# Mutating a minibinder against a bacterial GAF domain-containing protein

The target was a bacterial GAF domain-containing protein.

Target sequence: MRRAGGRHDWIARDCGRHSPPDRGRRRTQTRACSRSDQKTLTSKSSTYAECYDAIVAIWNDEGGASLDTIALMATISSVLANAFPHFFWTGFYRVLDGRLVVGPYIGTVGCLQIEFGRGVCGTAAARRETVIVPDVNQFPGHIACDPNSKSEIVVPVFDRDGALIAVLDVDSDRLDAFDDEDRRELERIVALFSR

Starting binder: MSDEEKVERLRRLLEWQAEGYEEGFVERETILEVELLEDNVYYYRSERVYKNGEVKLREFYVRLEEEDGYYVIYTLETEDYPSIPFAVIKLEQ

A model of the two together, with the target as the first chain:
């Protein structure tokens, strides 16, 4: 099997996933059935590119850098959660008075507050670096906010002055779901807050 | 610093980390054994009590670093997993 970003010309087609009629339409929670043969063979790189393009299009239409921060967080959470079925929790923890407080998200109710330096989110915030956890159940610092989480990536979010304003937290129901490609693509998406 | 002092230090840092677990499905986590294996590498065990009453014994190998005025606790790199930071604690003055 090829890595993400590769093409798989030898795989047979099935029903479509994404099609032109479904593009840019509504913020559906789940991918609509479309011409999925190509989408089934498509690397996650292509899916991230579609997410980025959709988010940027909304961002431009709604005021660009003047778009409300909470609105953009909600938009990013919705777009990502709809694009990746294994992202069972996607959302933000905002920095308020040196603490992380839950912001917009898609998923089950989780933790409301997290201290800097504790757990995956707190560590990513304190270090100002992305943290990838391949297996949360083998990770000593895991705060068990949802029993379905199996792997996690947390990406710090900065404003245009370089101040940490949030972390993006993505939990997957699959082990080892996140790698450097996810880090790069998610960092690129949240860089919109720095514009 | 003596080996005993190093063990006590890590135990206190881990206990601080464990206080944060009450935000989820964990009722409490108690640090049981802490053992220094070499310079800055430790083994520890803990007891995790979940809000549904389930109890699990956990054990880990970790590395403690001092970085830019902070203690940082890392998992050890294994064949399957990289070394990952999970606690960042400001050094006491």
């Amino acid at each position: 099997m090829r890595r993400a970003g590769g093409r798989h010309d030898w795989i047979a087609r099935d029903c479509g996933r994404h099609s032109p009629p479904d593009r840019g339409r509504r913020r559906t929670q789940t991918r609509a059935c479309s011409r999925s043969d190509q989408k089934t063979l498509t690397s996650k790189s292509s899916t991230y590119a579609e997410c980025y393009d959709a988010i940027v299009a909304i961002w431009n239409d709604e005021g660009g850098a003047s778009l409300d921060t909470i609105a953009l967080m909600a938009t990013i959470s919705s777009v990502l959660a709809n694009a990746f079925p294994h992202f069972f929790w996607t959302g933000f923890y905002r920095v308020l008075d040196g603490r992380l407080v839950v912001g917009p998200y898609i998923g089950t109710v989780g933790c409301l507050q997290i201290e800097f330096g504790r757990g995956v989110c707190g560590t990513a915030a304190a270090r100002r670096e992305t943290v990838i956890v391949p297996d949360v159940n083998q990770f000593p610092g895991h705060i068990a906010c949802d029993p379905n989480s199996k792997s996690e990536i947390v990406v710090p979010v900065f404003d245009r002055d370089g101040a940490l304003i949030a972390v993006l937290d993505v939990d997957s129901d699959r082990l080892d779901a996140f790698d450097d490609e996810d880090r790069r693509e998610l960092e690129r998406i949240v860089a919109l807050f720095s514009r | 610093m003596s080996d005993e002092e190093k063990v006590e230090r890590l135990r206190r840092l881990l206990e601080w980390q464990a206080e944060g677990y009450e935000e989820g499905f964990v009722e409490r986590e108690t640090i049981l054994e802490v053992e220094l294996l070499e310079d800055n590498v430790y083994y520890y065990r803990s007891e995790r009590v979940y809000k549904n009453g389930e109890v699990k014994l956990r054990e880990f190998y970790v590395r403690l670093e001092e970085e830019d005025g902070y203690y940082v606790i890392y998992t050890l790199e294994t064949e399957d997993y990289p070394s990952i930071p999970f606690a960042v604690i400001k050094l006491e003055q």

All structures and binding outcomes here were computed predictions, and none was measured experimentally.

## G20F and E67S

The binder's loop residue G20 grazed target R118 and I143, while E67, on strand 3, formed a salt bridge with target R127. The candidate carrying G20F and E67S was predicted to engage the target far less strongly than the starting design. F20 packed against target I114, R118 and I143, but the salt bridge vanished. Losing either that bridge or glycine's flexibility may have outweighed the new packing.

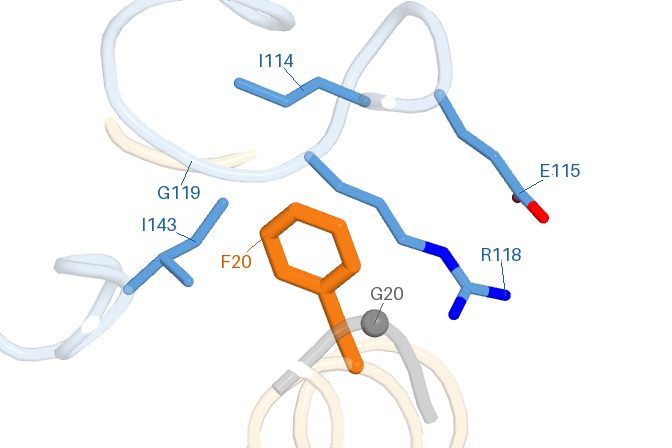
G20F, with the old residue gray, the new one orange and target residues, including I114, R118 and I143, blue. In every panel, a dashed line is a polar contact in that particular model; the text goes by what most predictions agree on, which may be fewer bonds.

## P85E and A87R

On strand 5, P85 rested against target T123 and R127, and A87's backbone hydrogen-bonded to T123. Mutating both was likely a major setback. No reliable pose emerged, so I could only suspect that this strand tolerated long, charged side chains poorly.

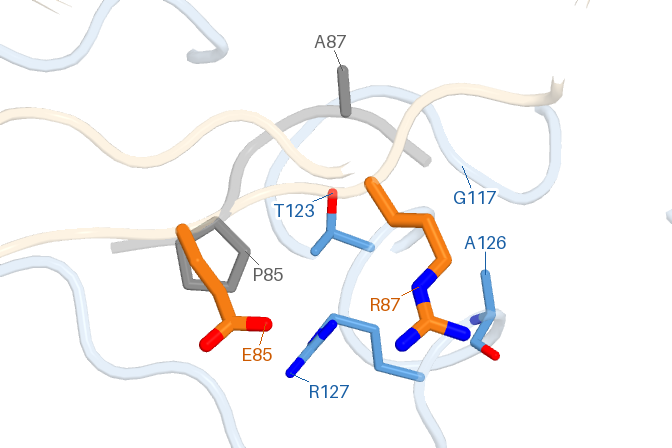
P85E and A87R, laid onto the earlier pose, near target G117, T123 and R127.

## Y21H, V26H and Y44V

Loop residue Y21 hydrogen-bonded to target P140's backbone and touched G141 and I143. V26, in the same loop, and Y44, on strand 2, skimmed target A144 and P140, respectively. Under these mutations, predicted affinity held steady, and the incumbent stayed. H21 kept only target I143, while H26 settled against A144, perhaps compensating.

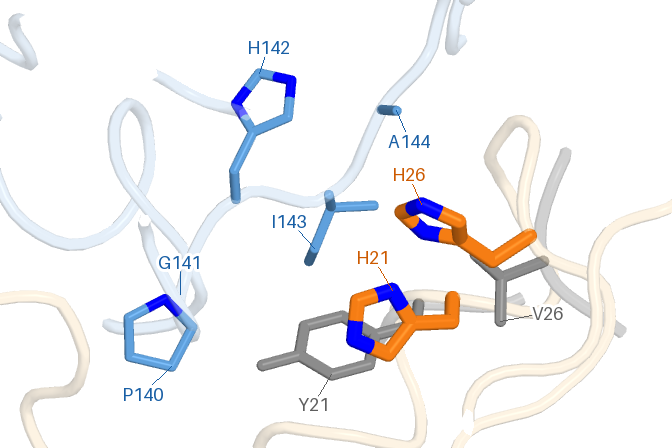
Y21H and V26H beside target P140 through A144.

## S83E

The binder's S83 sat in a loop without persistent target contact. The S83E candidate was modelled as binding more strongly than the incumbent and replaced it. E83 made no lasting contact either, so the cause was unclear, although binder R58, F60 and Y81 gained contacts with target P140, Q138 and D135, respectively.

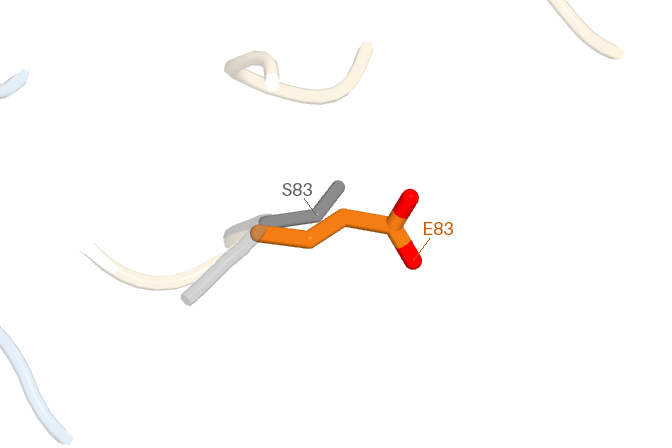
S83E, with no target residue close enough to draw.

## E19A, E23A and E67D

E19, on helix 1, brushed target R118, loop residue E23 contacted target C111 and Q113, and E67 paired with target R127. These mutations were likely a wash and were not kept. A23 lost Q113, but D67 preserved the bridge, and binder F25 gained packing on target C145 and D146, possibly offsetting the loss.

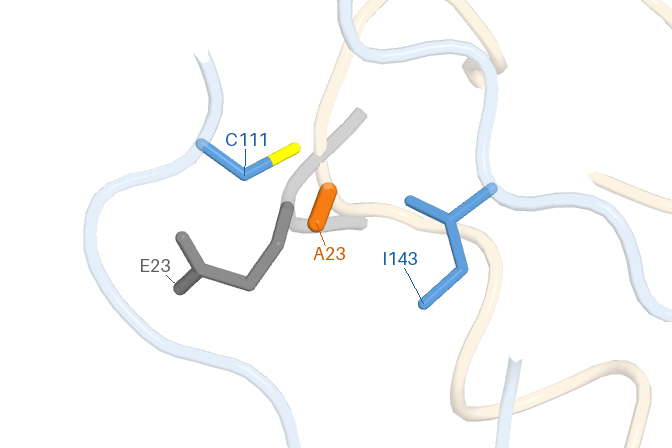
E23A near target C111 and I143, with the old binder laid onto the new pose.

## Q17M and A87L

Q17, on helix 1, lay against target R118, while A87 now only grazed target G117 and T123. With both mutated, predicted affinity went up, and this candidate became the incumbent. M17 packed against target P140 and G141, and L87 took over R118. Added nonpolar contact plausibly helped, though neither mutation was tested alone.

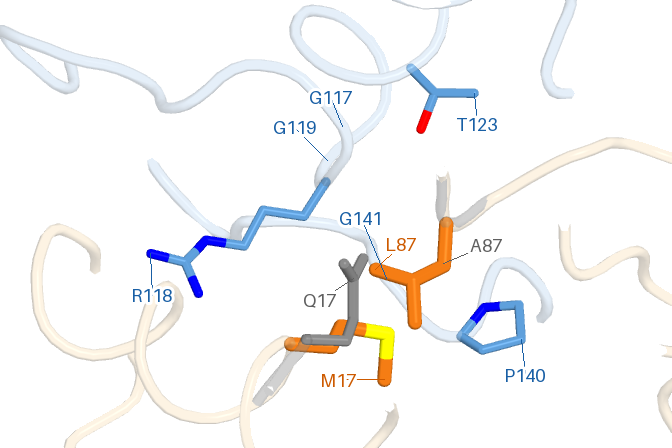
Q17M and A87L among target R118, T123, P140 and G141.

## F25G and P85E

Loop residue F25 shared a backbone hydrogen bond with target A144 and touched C145 and P147, while P85 met target T123 and R127. This candidate was predicted to bind far less strongly than the incumbent. Its placement was uncertain, as with the earlier P85E candidate. That cast suspicion on the glutamate, but removing F25's ring could also have hurt.

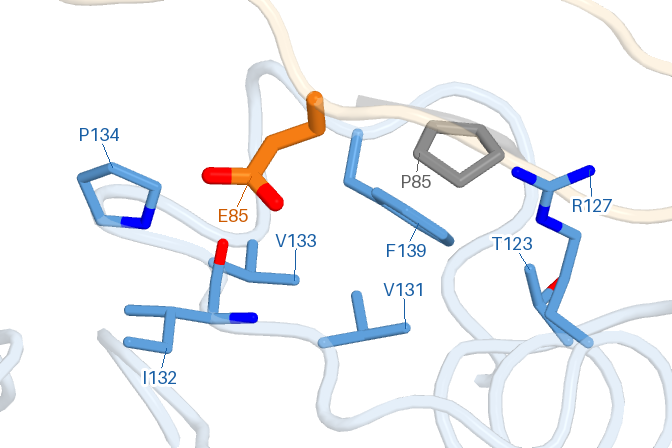
P85E, laid onto the earlier pose, near target T123, R127 and V133.

## F25L, Y81M and I84L

F25 lay along target A144, C145 and P147. Loop residue Y81 contacted target P134, D135 and Q138, and I84, on strand 5, touched target F139. The three mutations were likely an improvement and were carried forward. L25 kept its backbone bond and packed along target A144 through P147. M81 retained tyrosine's packing without its hydrogen bond, and L84 added target V133. Together, these aliphatic side chains may have fitted more closely.

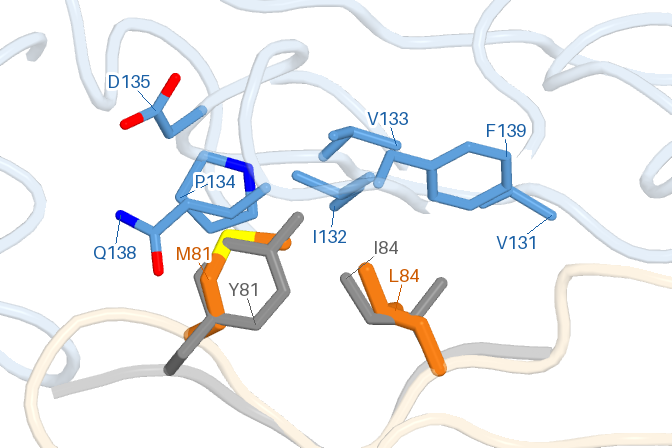
Y81M and I84L beside target V133, P134, D135, Q138 and F139.

## V26L, E29K and F60H

V26 skimmed target A144, E29 on strand 1 skimmed target P140, and F60 on strand 3 covered target Q138 and P140. Under these mutations, computed affinity fell sharply. The pose shifted, H60 kept only P140, and binder R48 lost its bond to target H142. The smaller, more polar ring may have contributed.

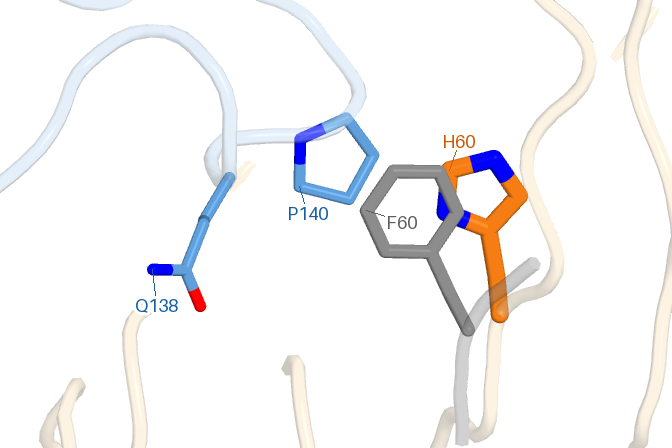
F60H beside target Q138 and P140.

## M17N and M81R

M17 rested on target P140 and G141, and M81 on target P134, D135 and Q138. The candidate replacing both was expected to engage the target far more weakly than the incumbent. In a shifted pose, N17 made only glancing contacts and R81 retained just P134, suggesting that at least one site preferred a less polar side chain.

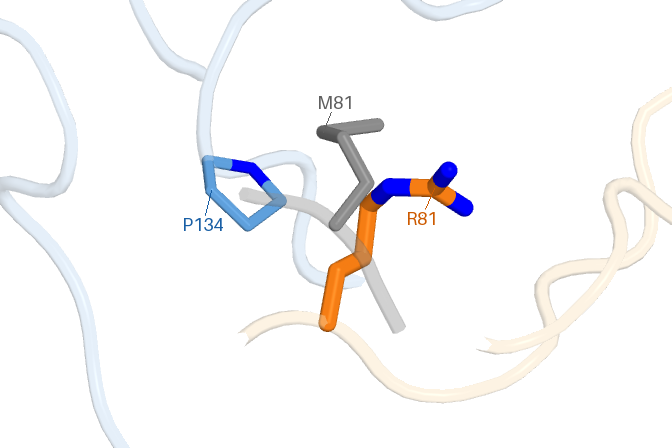
M81R near target P134, with the old binder laid onto the new pose.

## F60E and L87D

F60 covered target Q138 and P140, and L87 leaned on target R118. Making both acidic was likely a severe setback. No dependable pose remained to inspect, but carboxylates are costly to strip of water and probably substituted poorly for nonpolar packing.

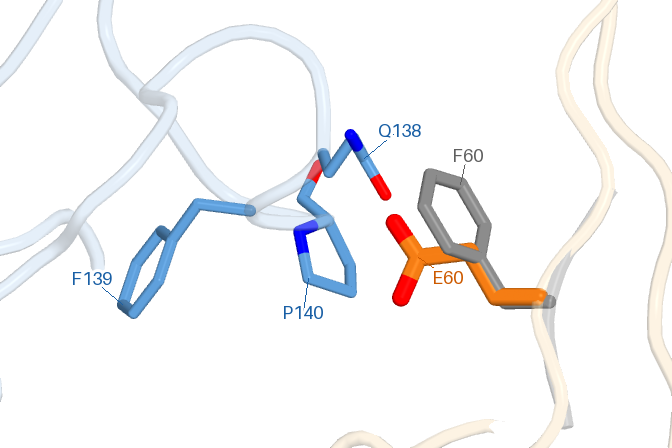
F60E, laid onto the earlier pose, near target Q138, F139 and P140.

## R48V, F60R and P82G

R48, on strand 2, hydrogen-bonded to the target backbone at P140 and H142. F60 also met P140, and loop residue P82 touched target P134. With all three mutated, predicted affinity dropped steeply. The binder could not be placed reliably, and lost hydrogen bonds, lost aromatic packing and a looser loop were all plausible causes.

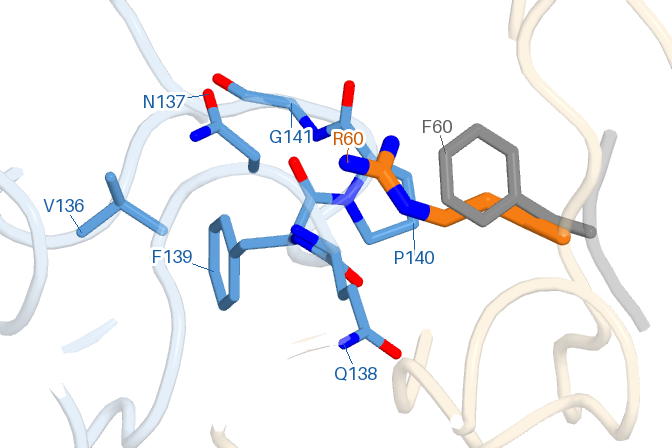
F60R, laid onto the earlier pose, near target V136 through G141.

## E29D

The binder's E29 only just reached target P140. The E29D candidate was predicted to bind about as strongly as the incumbent, which stayed. D29 made no lasting contact, while binder Y21 regained target P140 and G141. Glutamate's extra reach seemed dispensable.

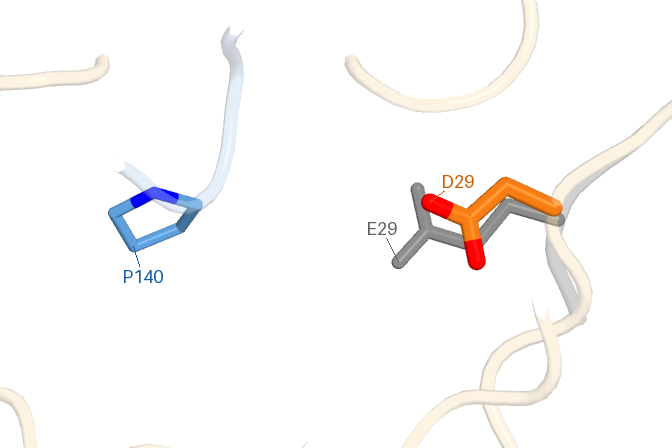
E29D beside target P140.

## E19L, D80A and L84A

E19 brushed target R118, loop residue D80 grazed target P134 and Q138, and L84 packed against target V133 and F139. This combination was likely a large setback. L19 and A80 remained peripheral, but A84 lost V133 and scarcely reached F139, making lost hydrophobic bulk my leading suspect.

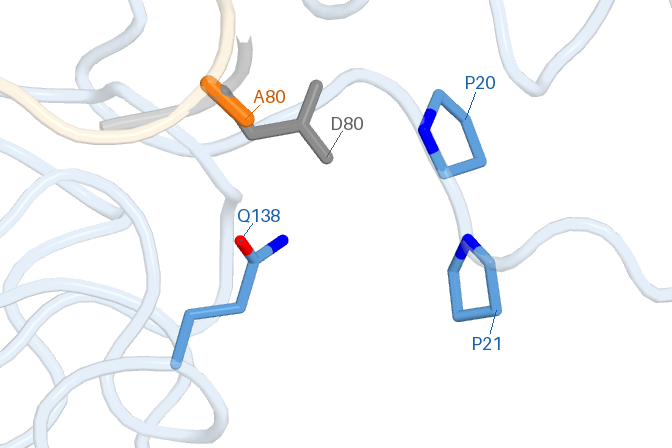
D80A with target P20, P21 and Q138.

## E19D, E67D and V88L

E19 skimmed target R118, and E67 bridged to target R127. V88, on strand 5, bonded backbone to backbone with target G117 and touched A126 and R127. Under these mutations, modelled affinity went down. L88 kept that bond and broadened its packing, but D67 lost the bridge and binder V72 also lost R127. Since D67 had held the bridge earlier, the larger leucine may have disturbed this corner.

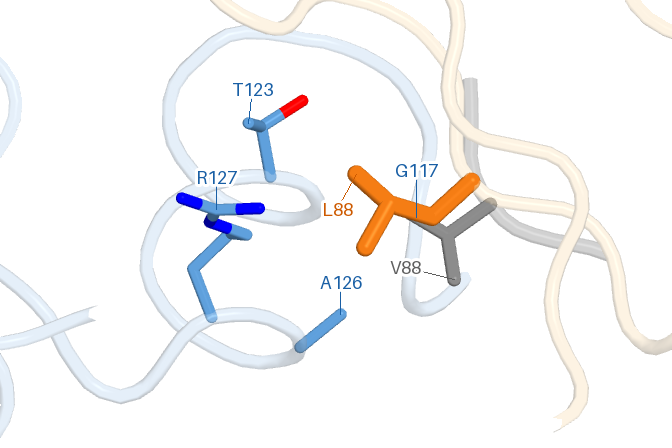
V88L among target G117, T123, A126 and R127.

## Y44W, D80V and F86Y

Y44 lightly touched target P140, and D80 target P134 and Q138. F86, on strand 5, packed against target F139 and P140 while its backbone bonded to T123. This candidate was predicted to bind far less strongly than the incumbent. Y86 kept those contacts and W44 pressed onto P140, but binder M17, R48 and R58 each lost a contact with P140 or F139, possibly through crowding.

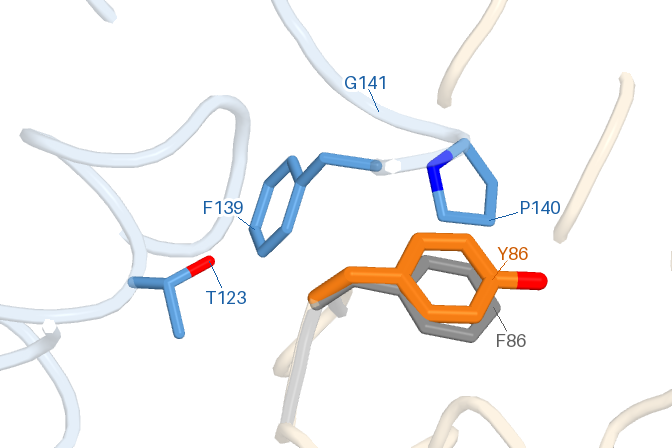
F86Y beside target T123, F139, P140 and G141.

## E19A

The binder's E19 made only glancing contact with target R118. E19A alone was likely a wash and was not adopted. A19 still brushed R118, suggesting that the charge contributed little.

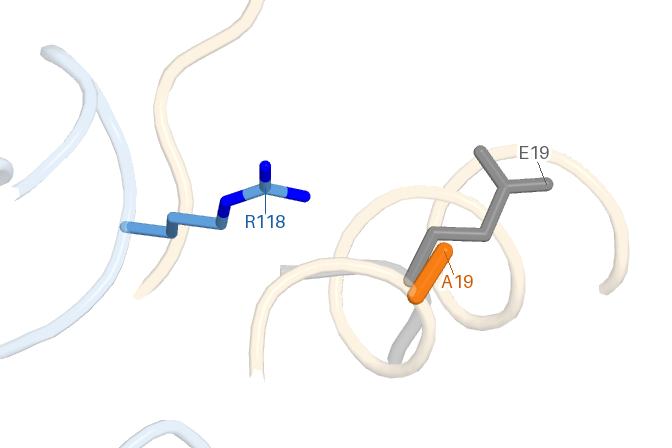
E19A beside target R118.

## The design carrying Q17M, F25L, Y81M, S83E, I84L and A87L

The best design combined these six mutations. It had a confidently modelled interface and was predicted to bind far better than the starting binder.

Final binder: MSDEEKVERLRRLLEWMAEGYEEGLVERETILEVELLEDNVYYYRSERVYKNGEVKLREFYVRLEEEDGYYVIYTLETEDMPELPFLVIKLEQ

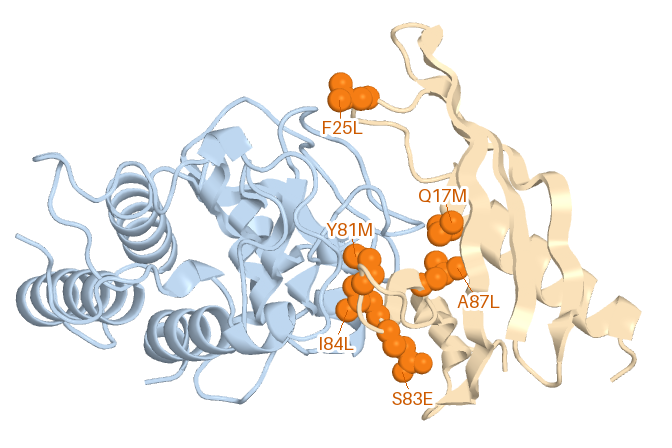
The final complex, with the target pale blue, the binder pale orange and mutated side chains as orange spheres.

## What this target wanted from a binder

The predictions favored nonpolar packing along the target's V133 to P147 stretch, supplied by binder M17, L25, M81 and L84 and the rings of F60 and F86. Binder R48 and R58 donated hydrogen bonds to that stretch's backbone. Strand 5 added backbone bonds from F86 and V88 to target T123 and G117, with P85 against target T123 and L87 against target R118. An acidic side chain at binder position 67 paired with target R127, whereas positions 19 and 29 tolerated shortening.

The predictions disfavored candidates that put polar or charged residues at binder positions 60, 85 or 87, replaced both methionines with polar residues, trimmed L84, or added bulk at positions 20, 44, 86 or 88. Each of those warnings came from combined mutations, so the blame on any single position remained an inference.